# Mutating a minibinder against a DUF952 protein

The target is a DUF952 domain-containing protein from Ignavibacteriota.

Target sequence: MIYHIIHKSDWVNTFGKEFYEPSSIVKEGFIHCSPAEKILDSCNNFFKHETGLLILCIDESKVRAEIKWEDLYDTGFNFPHIYGKLNKDAVIKTAEIGTDVNGEFVLPEDIFI

Starting binder: QVYSFIDYDNDDEDIEDVLEFVDYLIDNKDEYTEDELENNRADILIFLYQNGSEEDFEEILDYSRLQELLALMDDGAEHIENFESFYEELERR

Predicted structure:
Amino acid sequence: MIYHIIHKSDWVNTFGKEFYEPSSIVKEGFIHCSPAEKILDSCNNFFKHETGLLILCIDESKVRAEIKWEDLYDTGFNFPHIYGKLNKDAVIKTAEIGTDVNGEFVLPEDIFI
Amino acid sequence: QVYSFIDYDNDDEDIEDVLEFVDYLIDNKDEYTEDELENNRADILIFLYQNGSEEDFEEILDYSRLQELLALMDDGAEHIENFESFYEELERR
Repeated sequence: MIYHIIHKSDWVNTFGKEFYEPSSIVKEGFIHCSPAEKILDSCNNFFKHETGLLILCIDESKVRAEIKWEDLYDTGFNFPHIYGKLNKDAVIKTAEIGTDVNGEFVLPEDIFI
Repeated sequence: QVYSFIDYDNDDEDIEDVLEFVDYLIDNKDEYTEDELENNRADILIFLYQNGSEEDFEEILDYSRLQELLALMDDGAEHIENFESFYEELERR
């Protein structure tokens, strides 16, 4: 299972479409994803103070585009990157994510099931 | 402080409860910021897309205020076209 952070409005704009095509495909060549152990860090590092967020829970085996696990920024960790548009039938569920009273993101209880 | 779809406790996710919230949202739209309206509309559409039955969508199609729901974000035809495309996809389920 790999995870992608999206604004709810961007997810709604995919309704009626077979594929999800974020601007990162054009700008960077791929869709940014995180493994389970890194998704909370990704929320806090890149989406701090943002609201209206959703996590896409993606089954790697259903993704049609190539997935590369790579460390492009020399962080010491390999992150999954989807090199192409995402077929939406690979998204097996979505989860809302919000913050606690201190502004730190909190994962919903059942996200990893 | 305004009432939001997230604050609406709908663990049963009954379409009648969703449409009650839609009525509230439309009737009170001037109490909401544009961002609040967009997020609530998105939450409603995400719920319908992921959980809606054929019977739920028949009820939504007969909902007299459907066009008001689609127009909550007056940013042009794009939102209306996305909902129509979404509905057509769900009919094919």

Every structure and effect described here comes from a computed prediction, not from measurement.

## Round 1: I6Y, Y49K, E89F

Q: Would a binder with I6Y, Y49K and E89F lose grip on the target?

A: Yes, its predicted grip loosens, so the starting binder remains the parent sequence. There, I6 grazes target E96, Y49 rests on target F15, and E89 hydrogen-bonds to the backbone of target G16. The variant has no reliable pose, leaving the cause unclear.

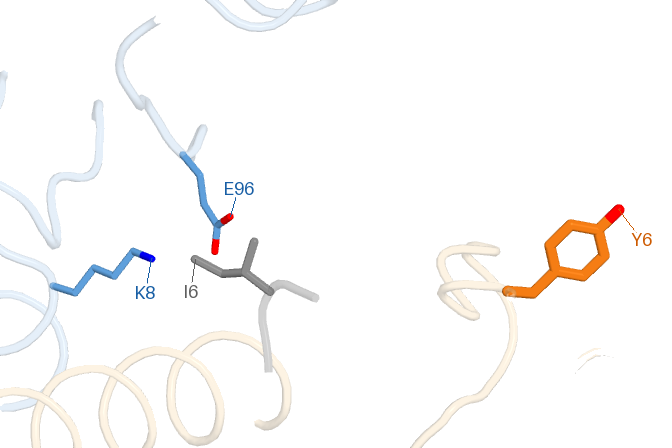
I6Y overlaid on the parent pose near target K8 and E96, with the old side chain gray, the new one orange and target residues blue. Throughout, dashed lines are the polar contacts of just the one model drawn; some don't hold up in repeat predictions, and the text doesn't count them.

## Round 2: D43Q, H79N, S85L, F86M

Q: Would D43Q, H79N, S85L and F86M hurt the binder's grip?

A: Yes, predicted binding weakens, and they are dropped. The variant's placement is uncertain, but neutral glutamine cannot keep D43's salt bridge to target K8. F86M also replaces a ring lying against target F15, whereas binder H79 and S85 only skim the target.

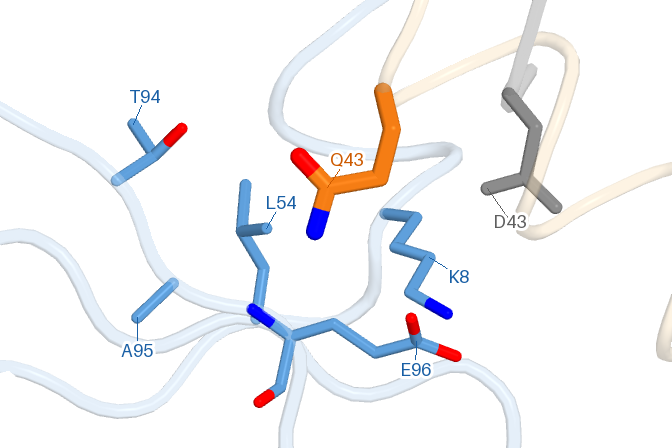
D43Q near target K8, T94 and E96.

## Round 3: E38K, L45A

Q: What do E38K and L45A do to affinity?

A: They lower predicted affinity, so the parent sequence stays. Its E38 hydrogen-bonds to target S9, and its L45 meets target V12. Alanine may be too short for that hydrophobic contact, though no dependable pose confirms this.

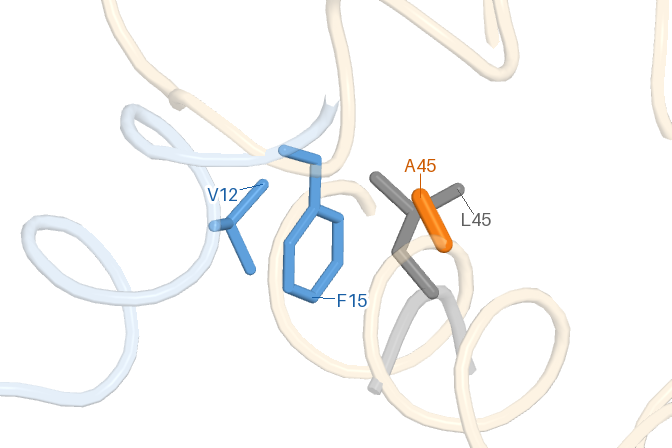
L45A overlaid on the parent pose beside target V12 and F15.

## Round 4: A42K, F86A

Q: What happens to affinity when A42K and F86A are introduced?

A: Predicted affinity falls, and both are discarded. The binding geometry is unresolved. Plausibly, lysine is repelled by target K8, which A42 touches, while alanine leaves target F15 less covered.

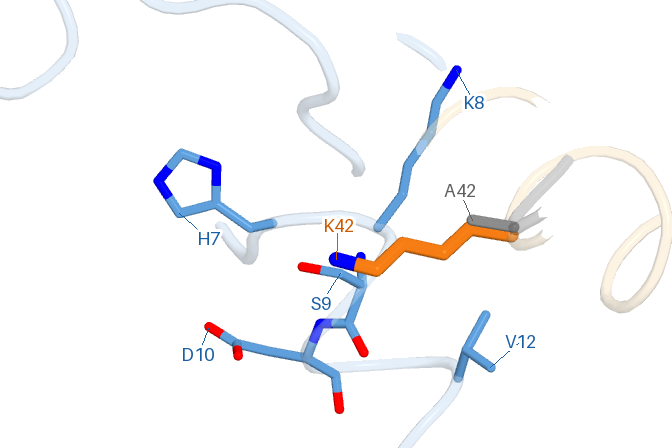
A42K overlaid on the parent pose near target K8, S9 and V12.

## Round 5: E38P, L45F

Q: If the E38P, L45F variant were made, would it lose grip?

A: Yes, its modelled grip loosens, and the parent sequence stands. No trustworthy pose emerges. Proline cannot make E38's hydrogen bond to target S9 and may disturb helix 2, while phenylalanine may crowd target V12.

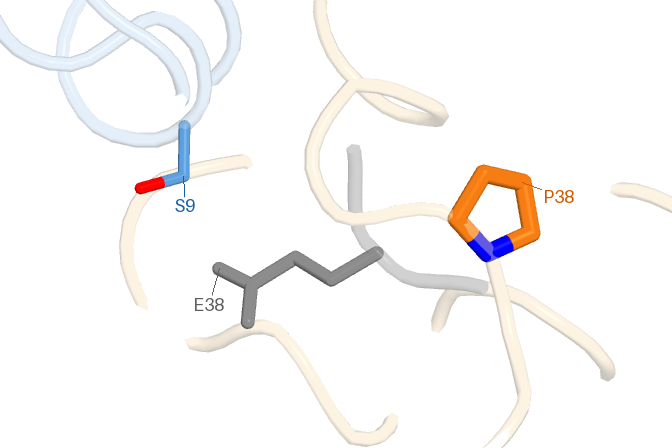
E38P overlaid on the parent pose beside target S9.

## Round 6: E38R, I46L, Q50G, E89Y

Q: Would E38R, I46L, Q50G and E89Y hurt binding?

A: Yes, binding is expected to weaken, and none is kept. They replace side chains that hydrogen-bond to target S9, T94 and G16, and reshape the one nestled against target K8, V12 and F15. Without a credible pose, the new contacts are unknown.

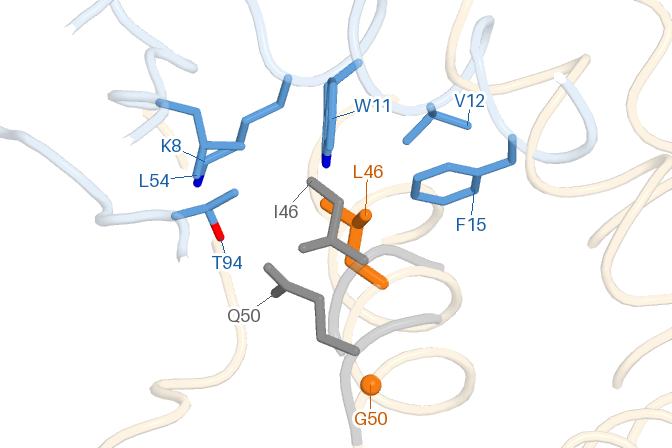
I46L and Q50G overlaid on the parent pose near target K8, V12, F15 and T94.

## Round 7: A42V, I46T, E89I

Q: What do A42V, I46T and E89I do to affinity?

A: They lower computed affinity and are set aside. The pose is uncertain, but polar threonine may suit target V12 and F15 poorly. Valine adds bulk beside target K8, and isoleucine cannot reproduce E89's hydrogen bond to target G16.

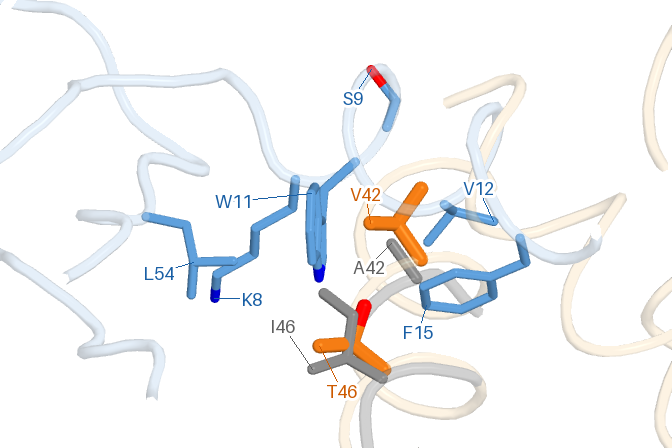
I46T and A42V overlaid on the parent pose near target K8, V12 and F15.

## Round 8: N39D, S85M, F86L

Q: What happens to affinity with N39D, S85M and F86L?

A: Predicted affinity rises sharply, and this becomes the parent sequence. Where N39 only brushes target T51 and G52, D39 forms a salt bridge with target K8, despite the like charge of target E96 nearby. M85 makes fuller contact with target F15, which L86 still touches. Binder Y49 and N82 also gain contacts with target W11 and V12, respectively. Charge pairing and hydrophobic packing may both contribute.

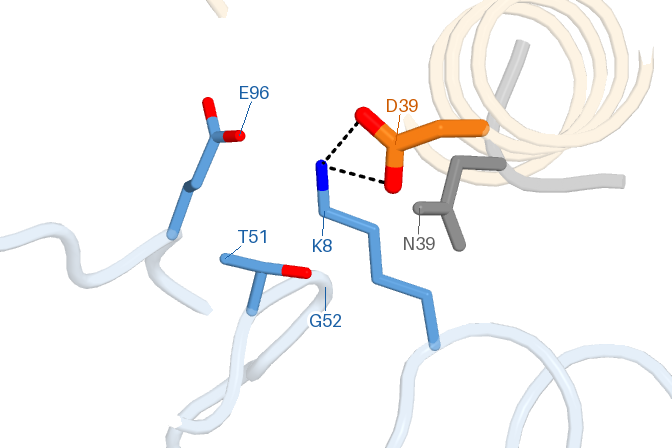
N39D among target K8, T51, G52 and E96.

## Round 9: A42Y, D43S

Q: Would a binder with A42Y and D43S lose grip?

A: No, its predicted grip tightens, and both join the parent sequence. A42 reaches only target K8, whereas Y42 spans target K8, S9 and V12. S43 trades a salt bridge for hydrogen bonds to target K8 and E96, probably easing repulsion from the latter. Binder Q50 shifts its hydrogen bonding from target T94 to the backbone of target I92.

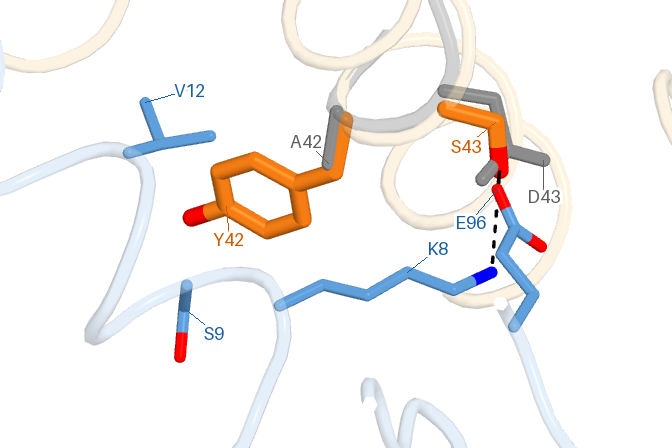
A42Y and D43S beside target K8, S9, V12 and E96.

## Round 10: Y42I, M85T, R92A

Q: Would Y42I, M85T and R92A hurt the binder's grip?

A: Yes, predicted binding weakens greatly, and the parent sequence stays. I42 loses tyrosine's contact with target V12, T85 still meets target F15, and A92 gives up a faint touch on target G16 and K17. Target K88 loses its salt bridge to binder E89, though it gains a hydrogen bond with binder Y49.

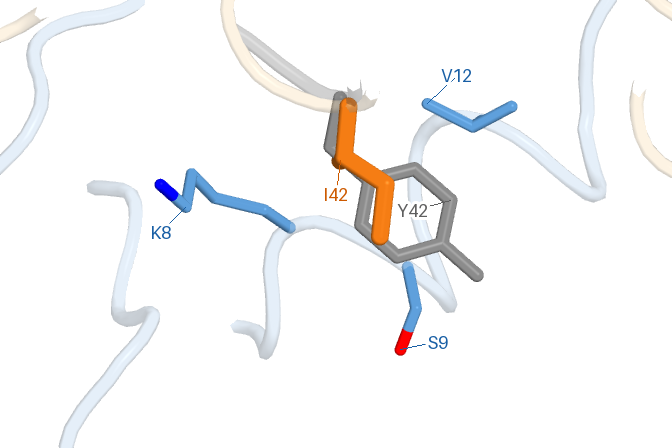
Y42I beside target K8, S9 and V12.

## Round 11: I46L, E78R, L86V

Q: What do I46L, E78R and L86V do to affinity?

A: They lower predicted affinity steeply and are dropped. Binder E78 is peripheral, but I46 fits among target K8, W11, V12 and L54, and L86 meets target F15. Side-chain shape may matter as well as hydrophobicity, although the variant cannot be placed reliably.

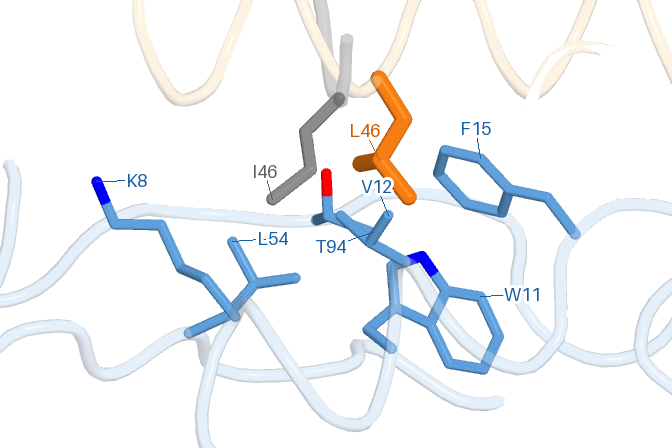
I46L among target K8, W11, V12 and L54.

## Round 12: S43N, Y49F, Q50V, R92K

Q: What happens to affinity with S43N, Y49F, Q50V and R92K?

A: Computed affinity falls sharply, and none is retained. The pose is unresolved. Valine cannot make Q50's hydrogen bond to target I92, asparagine may fit poorly between target K8 and E96, and Y49F removes a hydroxyl from a ring touching target K88.

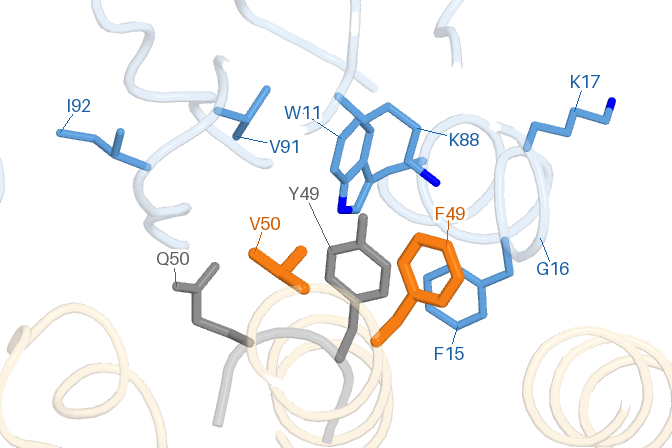
Y49F and Q50V near target W11, F15, K88 and I92.

## Round 13: Y42I, E89M, R92I

Q: If the Y42I, E89M, R92I variant were made, would it lose grip?

A: Yes, its expected grip loosens, and the parent sequence stands. I42 again misses target V12, I92 makes no lasting contact, and M89 loses the polar links to target G16 and K88. Gains elsewhere, including a hydrogen bond from Q50 to target W11, apparently do not compensate.

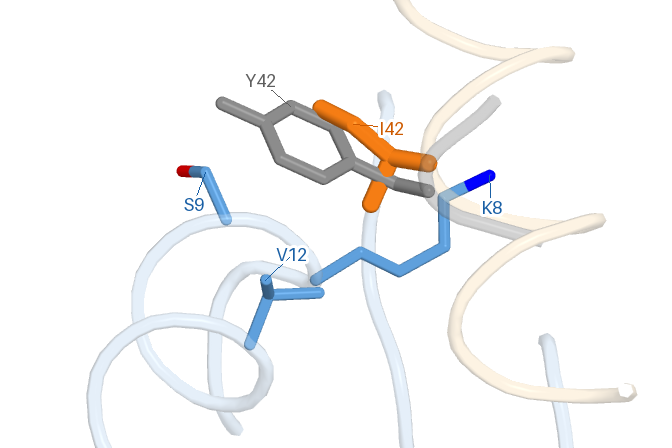
Y42I with target K8, S9 and V12.

## Round 14: I6L, Y49A

Q: Would I6L and Y49A hurt binding?

A: Yes, modelled binding weakens greatly, and both are discarded. In the parent sequence, I6 leans on target E96 and Y49 on target W11, F15 and K88. Removing the ring may leave a gap, but no convincing pose shows this.

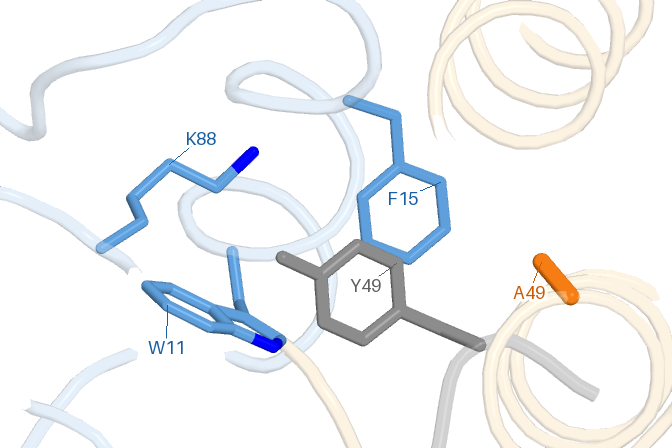
Y49A overlaid on the parent pose beside target W11, F15 and K88.

## Round 15: N82Q, E84D, M85N

Q: What do N82Q, E84D and M85N do to affinity?

A: They raise predicted affinity and enter the parent sequence. The longer Q82 keeps contact with target V12 and adds a hydrogen bond to target N13, a plausible source of the gain. N85 still lies against target F15, while binder position 84 makes no consistent contact.

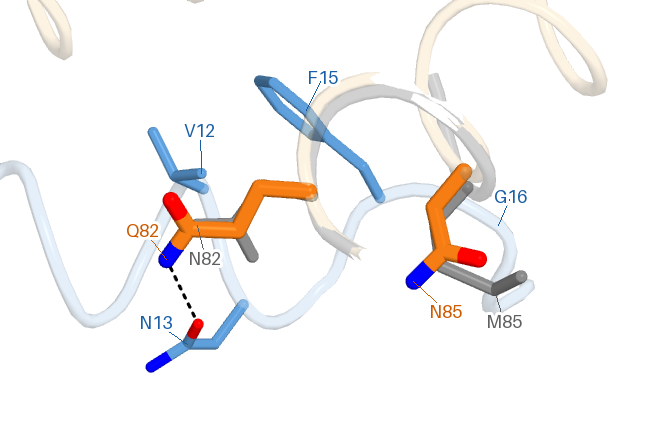
N82Q and M85N near target V12, N13 and F15.

## Round 16: D14T, N28H

Q: What happens to affinity when D14T and N28H are introduced?

A: Predicted affinity falls, so neither is kept. Neither position steadily touches the target, before or after. Binder D39 loses its packing against target K8, but the contacts do not explain why.

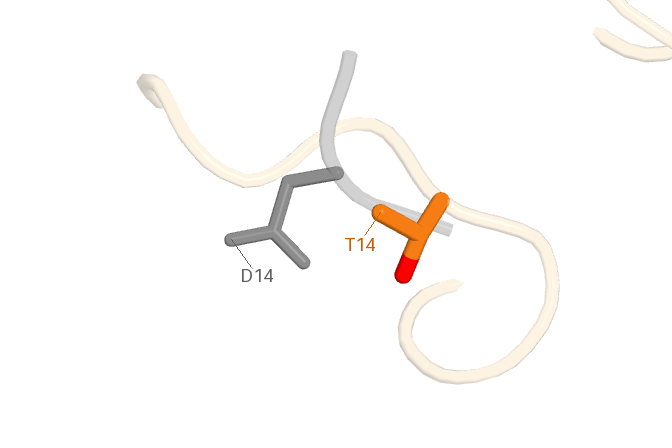
D14T, with no target residue close enough to draw.

## Round 17: D9L, N10A, Y49H, I60L

Q: Would a binder with D9L, N10A, Y49H and I60L lose grip?

A: No, its predicted grip tightens, and all are adopted. H49 keeps a ring against target F15 but gives up target W11 and K88. The other mutated positions have no regular target contact, so the contacts leave this gain unexplained.

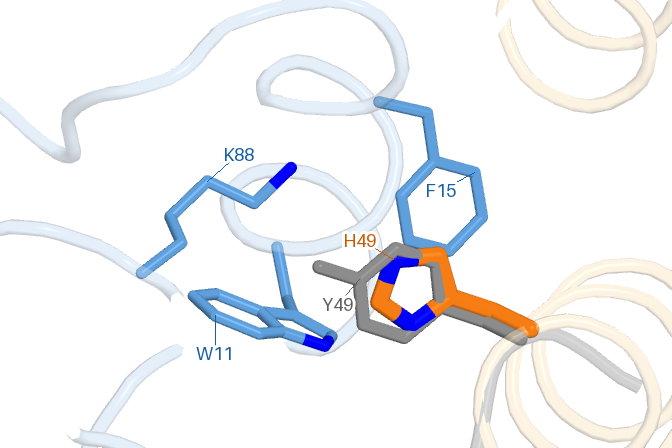
Y49H beside target W11, F15 and K88.

## What the target wants

The round 17 design is best overall, with far stronger predicted binding than the start. It carries D9L, N10A, N39D, A42Y, D43S, Y49H, I60L, N82Q, E84D, S85N and F86L.

Final binder: QVYSFIDYLADDEDIEDVLEFVDYLIDNKDEYTEDELEDNRYSILIFLHQNGSEEDFEELLDYSRLQELLALMDDGAEHIEQFDNLYEELERR

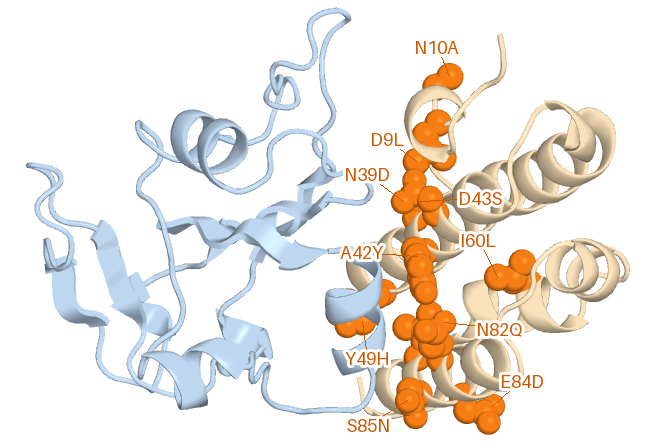
The final complex, with the target pale blue, the binder pale orange and side chains that differ from the start as orange spheres.

On binder helix 2, the predictions favor an acid at 39 for target K8, tyrosine at 42 reaching target V12, and a small hydrogen-bonding residue at 43 between target K8 and E96. Binder L45 and I46 supply hydrophobic packing around target V12, a ring at 49 covers target F15, and Q50 hydrogen-bonds to target T94.

On helix 5, they favor glutamine at 82 for target N13, N85 and L86 against target F15, and glutamate at 89 for target K88. Binder E89 and R92 both hydrogen-bond to the backbone of target G16.

The predictions discourage replacing binder E38, L45, I46, Q50, E89 or R92, removing the ring at 42 or 49, and shrinking 86 below leucine. Because mutations always come in groups here, each preference remains an inference.